Designing a nanobody against a GTP pyrophosphokinase

The target is GTP pyrophosphokinase from Bacillales, possibly one domain of it: VRIVTSFIDDVYKLKEHIEQREDIRMIRVKDYIQDPKMSGYKSLHLIVETQVILSNEIIWVPAEIQIRTSAMDFWASTEHKLNYKYQGETIPEDAQQQLIELAKASSLMDKEMSRLRTKLLAN

The starting nanobody, numbered sequentially along its chain: EVQLQASGGGFVQPGGSLRLSCAASGATSSIAIMGWFRQAPGKEREFVSAILMLAGTFHYYADSVKGRFTISRDNSKNTVYLQMNSLRAEDTATYYCAWLAVGSSGEASLYWGQGTQVTVSS

This is the structural model for those sequences.
């Protein structure tokens, strides 16, 4: 399951809401926003178990929830399209460098979106 | 340095069409992302569409506009266009173009244009 937000704060607010649900068990949190992958990938991954009610029993099914901003999703979608273009083989070095630069641009967009939200709330 | 001139807003009936333009002038960079955001009164700014020039051209759309809006770029004029079809009342907003660039030193810069008003009403 993938969830896309407009603001970086909303990623963590949604994590808090999920942690409070009784039908979800939090197993592990992988915070690639705080600790991005070397490729430039950023996202929050929640490894959970969700409650499923069967006829005479309740079972817990493993699931992964990925939460990221629109800017982080642009990066991930671009990498995916490049991997498809090159049939899953290593993408060219110049495209790899461009993805690293795109990650910097995406981070700046997230900071600007947060600034605009703060400015709107402050008058 | 980079300056963005947005145009093409206006008043239109539901189901109608508008085409927004955003022309950029000033310094260029090795990577540029041009896009559109919108903001209705009392609401937060939201992403609409973007076009990226990497090892290929990539187009992105918010789910709310997919199939109705088309983004394109004219590199010879350094201009981005947003064709908006099948407009709805909820598309009413000030539309802002954005230019997000990474310079040769790796520094990222973000530039906003002045908004252009789009009003969809019967």
């Amino acid at each position: 399951v993938r969830i896309v937000t407009s603001f970086i704060d909303d990623v963590y607010k949604l994590k808090e809401h999920i942690e409070q649900r009784e039908d979800i068990r939090m197993i592990r949190v992988k915070d690639y926003i705080q600790d991005p992958k070397m490729s430039g990938y950023k996202s929050l991954h929640l490894i959970v178990e969700t409650q499923v009610i069967l006829s005479n029993e309740i079972i817990w099914v493993p699931a992964e929830i990925q939460i990221r901003t629109s800017a982080m999703d642009f990066w991930a979608s671009t990498e995916h399209k490049l991997n498809y273009k090159y049939q899953g083989e290593t993408i060219p070095e110049d495209a790899q460098q461009q993805l690293i630069e795109l990650a910097k641009a995406s981070s700046l967009m997230d900071k600007e979106m947060s600034r605009l939200r703060t400015k709107l709330l402050a008058n | 340095e980079v300056q963005l001139q947005a145009s093409g807003g206006g008043f239109v009936q539901p189901g109608g069409s508008l085409r927004l333009s955003c022309a950029a002038s000033g310094a260029t960079s090795s990577i540029a992302i041009m896009g559109w955001f919108r903001q209705a009164p009392g609401k937060e700014r939201e992403f609409v569409s973007a076009i990226l020039m990497l090892a290929g051209t990539f187009h992105y759309y918010a789910d709310s506009v997919k199939g109705r809006f088309t983004i394109s770029r004219d590199n010879s004029k350094n201009t981005v266009y947003l064709q908006m079809n099948s407009l709805r009342a909820e598309d009413t907003a000030t539309y802002y173009c954005a230019w997000l660039a990474v310079g040769s030193s790796g520094e990222a810069s973000l530039y906003w244009g002045q908004g252009t008003q789009v009003t969809v009403s019967s």

All structures here are modeled, and every effect on binding is a prediction drawn from them, not a measurement.

What does Ser109→Trp in CDR3 do to the starting design, our first reference? Computed binding goes down sharply. The serine only grazes target Leu108, and with tryptophan the nanobody has no reliable placement. The large ring may not fit at this edge.

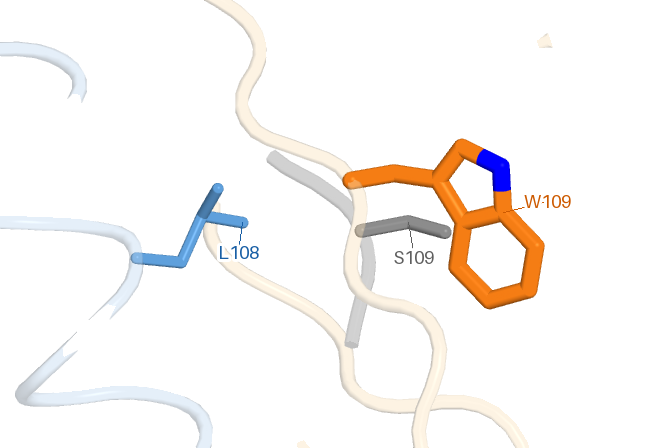
Ser109→Trp beside target Leu108, with the old side chain gray, the new one orange and target residues blue. Here and below, any dashes link polar atoms that lie close in one sampled model; the text follows the consensus of the predictions, so the two can differ.

How does Phe58→Glu in CDR2 fare? It is expected to hurt badly. The phenylalanine lies against target Thr78, Lys81 and Leu82, while the variant has no dependable binding mode. Glutamate could in principle pair with the lysine, but nonpolar packing seems to matter more here.

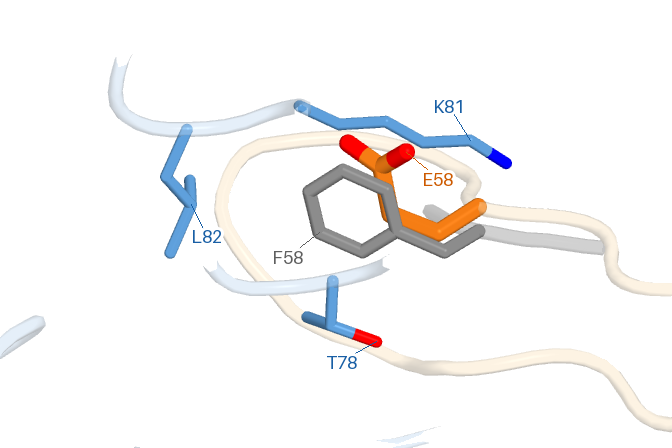
Phe58→Glu with target Thr78, Lys81 and Leu82.

What about Phe58→Tyr + Leu100→Met + Ser109→Arg + Leu110→Glu? Computed binding falls steeply, leaving the complex uncertain. In the reference, binder Leu100 and Leu110 together cover target Ala105, Leu108, Met109 and Glu112. Glutamate at 110 would bring negative charge near that Glu112, a plausible cost, though no mutation is isolated.

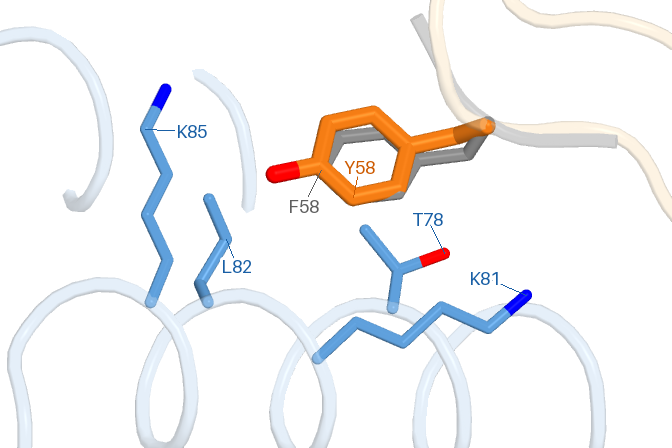
Phe58→Tyr laid onto the earlier pose, with target Thr78, Lys81, Leu82 and Lys85.

What happens with Gly106→Ile in CDR3? This trial is expected to hurt greatly. Glycine just brushes target Lys104, and the variant cannot be placed with confidence. The loop may need glycine's flexibility or small size.

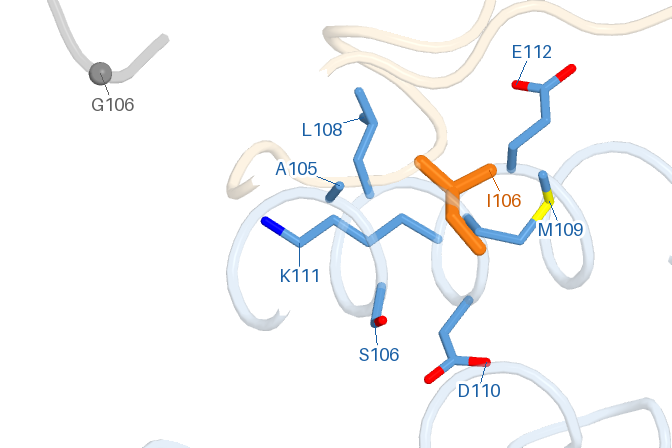
Gly106→Ile laid onto the earlier pose, with target residues including Ala105, Leu108 and Met109.

How does Gly56→Ile + Leu100→Arg + Ala108→Ser + Leu110→Pro compare? Computed binding goes far down, and no trustworthy arrangement emerges. Binder Gly56 originally skims target Lys85, while the other three all rest on target Leu108. Charge or proline could spoil that nonpolar patch, but the blame cannot be divided.

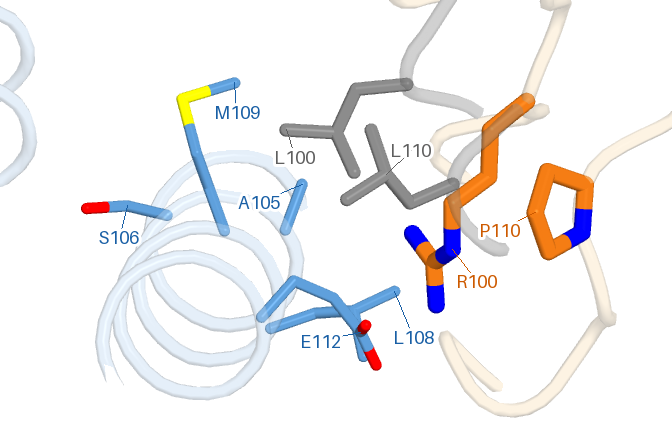
Leu100→Arg + Leu110→Pro with target residues including Ala105, Leu108, Met109 and Glu112.

What comes of Ser30→Pro in CDR1? It is expected to help, and the variant becomes the reference. Neither residue holds a lasting contact with the target, so contacts do not explain the gain. Proline may stiffen the loop in a useful shape.

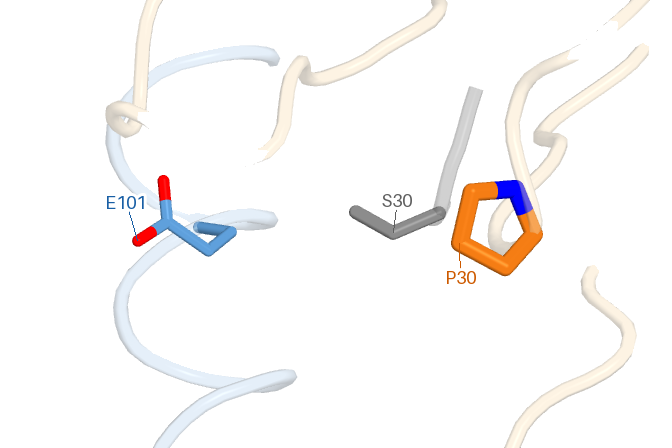
Ser30→Pro with target Glu101.

What follows from Ile33→Pro + Leu52→Gly + Phe58→Leu + Leu100→Phe? Computed binding drops heavily, with no convincing fit. Binder Ile33 had met target Leu102, and binder Leu52 target Phe74. Losing that packing, or crowding target Ala105 and Met109 with a ring at 100, could be responsible.

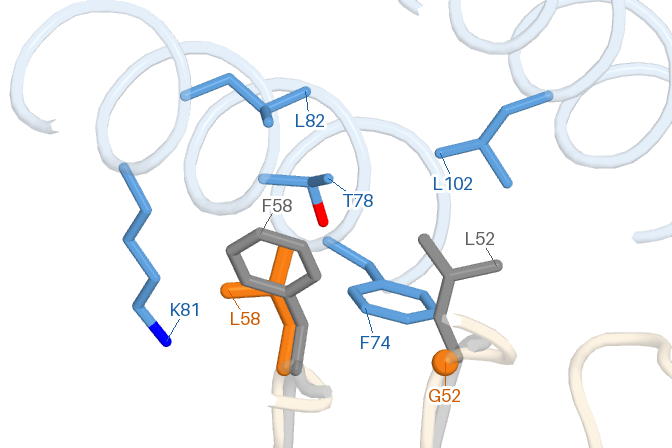
Phe58→Leu + Leu52→Gly laid onto the earlier pose, with target Phe74, Thr78, Lys81, Leu82 and Leu102.

How does Phe58→Tyr + Ser109→Phe turn out? The pair is expected to hurt severely, and the nanobody's position becomes unclear. It adds a hydroxyl to the ring facing target Thr78, Lys81 and Leu82, and bulk beside target Leu108. The result echoes tryptophan at 109, though the tyrosine may contribute.

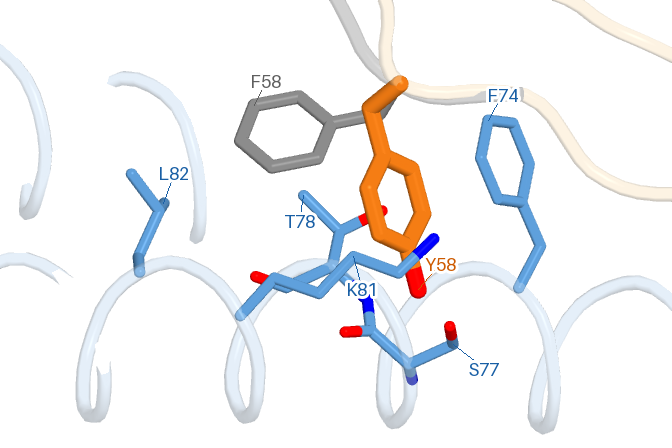
Phe58→Tyr laid onto the earlier pose, with target Phe74, Ser77, Thr78, Lys81 and Leu82.

What is the effect of Leu54→Gln + Phe58→Leu in CDR2? Computed binding goes down. Glutamine gives up the leucine's packing on target Gln98, while binder Leu58 keeps target Thr78 and Lys81 but misses Leu82. Binder Leu110 also leaves target Met109. The thinner packing probably explains the drop, but either mutation could be behind it.

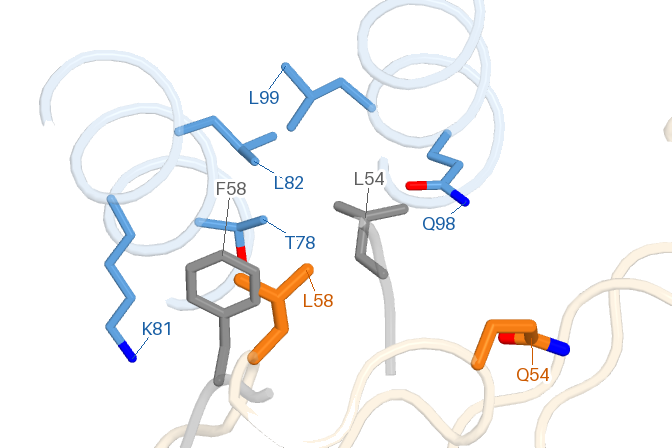
Leu54→Gln + Phe58→Leu with target Thr78, Lys81, Leu82, Gln98 and Leu99.

What does Leu100→Val in CDR3 change? Computed binding goes up, making this the reference. Valine stays on target Ala105 but lets go of Met109, and framework Tyr60 gains contact with target Ser70. The shorter side chain may let the nanobody settle better against the helices.

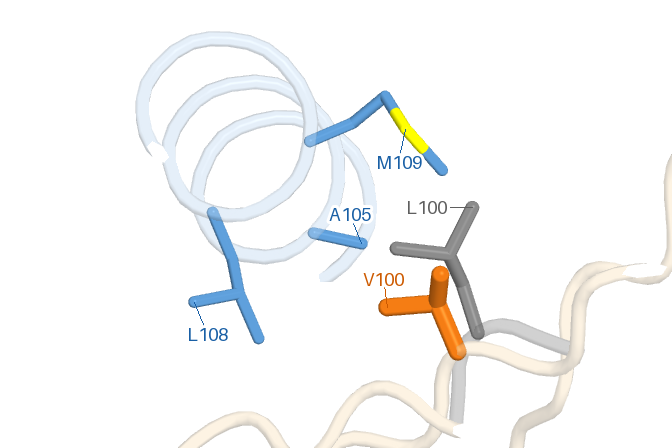
Leu100→Val with target Ala105, Leu108 and Met109.

And Leu54→Ser + Ala108→Gly? Together they are expected to help, and both are carried forward. The smaller residues now only graze their target partners, Gln98 and Leu108 respectively. Binder Val100 reaches target Leu108 and Met109, and framework Phe47 replaces Phe37 on that methionine, while binder Ile31 loses target Gln98 and Glu101. Trimming seems to allow a better seating, though neither mutation is tested alone.

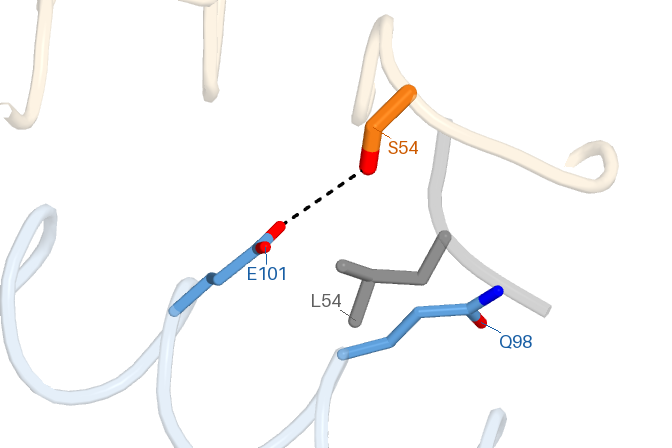
Leu54→Ser with target Gln98 and Glu101, the old binder laid onto the new pose.

Where does Ile33→Val + Ala55→Ser + Phe58→Leu + Gly103→Ser lead? Computed binding rises, and all four enter the reference. Binder Val33 keeps target Phe74 and Ala105 but releases Leu102, and binder Leu58 holds target Thr78 and Leu82 as phenylalanine did. The new serines make little or no contact. Elsewhere, binder Ser54 gains a hydrogen bond to target Gln98, and binder Ala32 and Tyr60 meet target Glu101 and Ser77, although Val100 loses target Met109. The credit belongs to the set, but leucine at 58 is evidently acceptable in this setting.

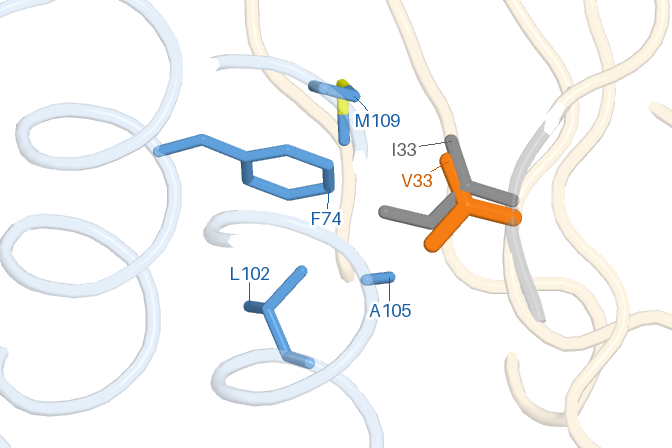
Ile33→Val with target Phe74, Leu102, Ala105 and Met109.

What does Gly108→Asn in CDR3 bring? Computed binding stays about level, so the reference stands. Asparagine lightly touches target Lys104 and Leu108. Binder Leu110 takes over from Val100 on that leucine, apparently an even trade, and binder Tyr60 picks up target Ser70.

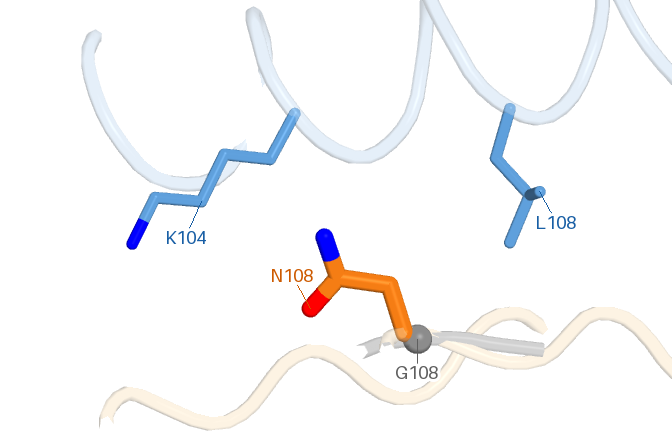
Gly108→Asn with target Lys104 and Leu108.

How about Leu58→Pro + Gly108→Ala? This trial is expected to hurt. Proline keeps target Thr78 but loses Leu82. Alanine packs against target Leu108, where binder Leu110 again replaces Val100, and binder Ala32 leaves target Glu101. Since earlier references carried alanine at 108, the short, rigid proline is the likelier cause.

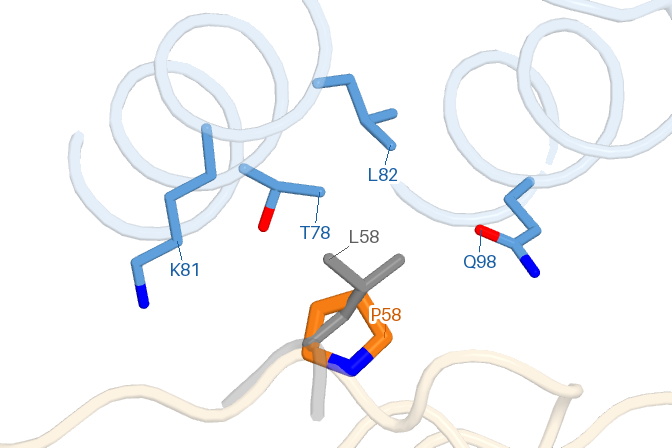
Leu58→Pro with target Thr78, Lys81, Leu82 and Gln98.

What results from His59→Trp + Gly108→Thr? Computed binding is essentially unchanged, and neither is kept. Binder residue 59, in CDR2, hydrogen-bonds to target Lys81 through the backbone, which may be why the swap is tolerated. Threonine rests on target Lys104 and Leu108, but binder Val100 again yields that leucine to Leu110.

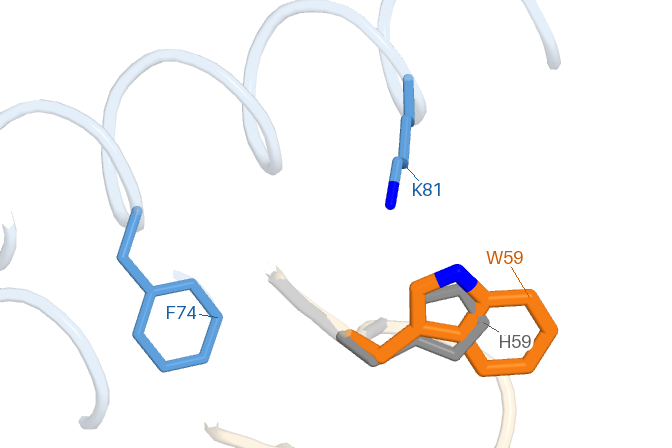
His59→Trp with target Phe74 and Lys81.

Which design comes out best? It is the one carrying Ser30→Pro + Ile33→Val + Leu54→Ser + Ala55→Ser + Phe58→Leu + Leu100→Val + Gly103→Ser + Ala108→Gly, with a confidently modeled interface and predicted binding far above the start.

Its sequence is: EVQLQASGGGFVQPGGSLRLSCAASGATSPIAVMGWFRQAPGKEREFVSAILMSSGTLHYYADSVKGRFTISRDNSKNTVYLQMNSLRAEDTATYYCAWVAVSSSGEGSLYWGQGTQVTVSS

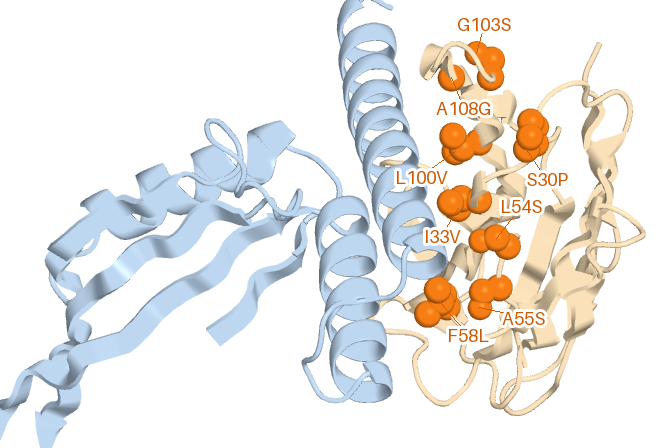
The final complex, target pale blue and binder pale orange, with side chains that differ from the start as orange spheres.

What does this target want from a binder? The predictions favor compact nonpolar side chains against its helices: valine at binder 33 on target Phe74 and Ala105, valine at 100 on target Ala105 and Leu108, leucine or phenylalanine at 58 on target Thr78 and Leu82, and leucine at 110 on target Met109 and Glu112. Framework Phe37, Phe47 and Tyr60 add aromatic packing. Polar links complete the modeled interface, with binder Ser54, His59, Tyr60 and Trp112 hydrogen-bonding to target Gln98, Lys81, Asp73 and Glu112 respectively, and binder Glu44 forming a salt bridge with target Arg117.

The predictions also favor proline at binder 30, and allow some variety at 59 and 108. They argue against bulk at 106 and 109, and against glutamate or probably proline at 58. Charge at 100 or 110 looks risky too, though it is seen only alongside other mutations.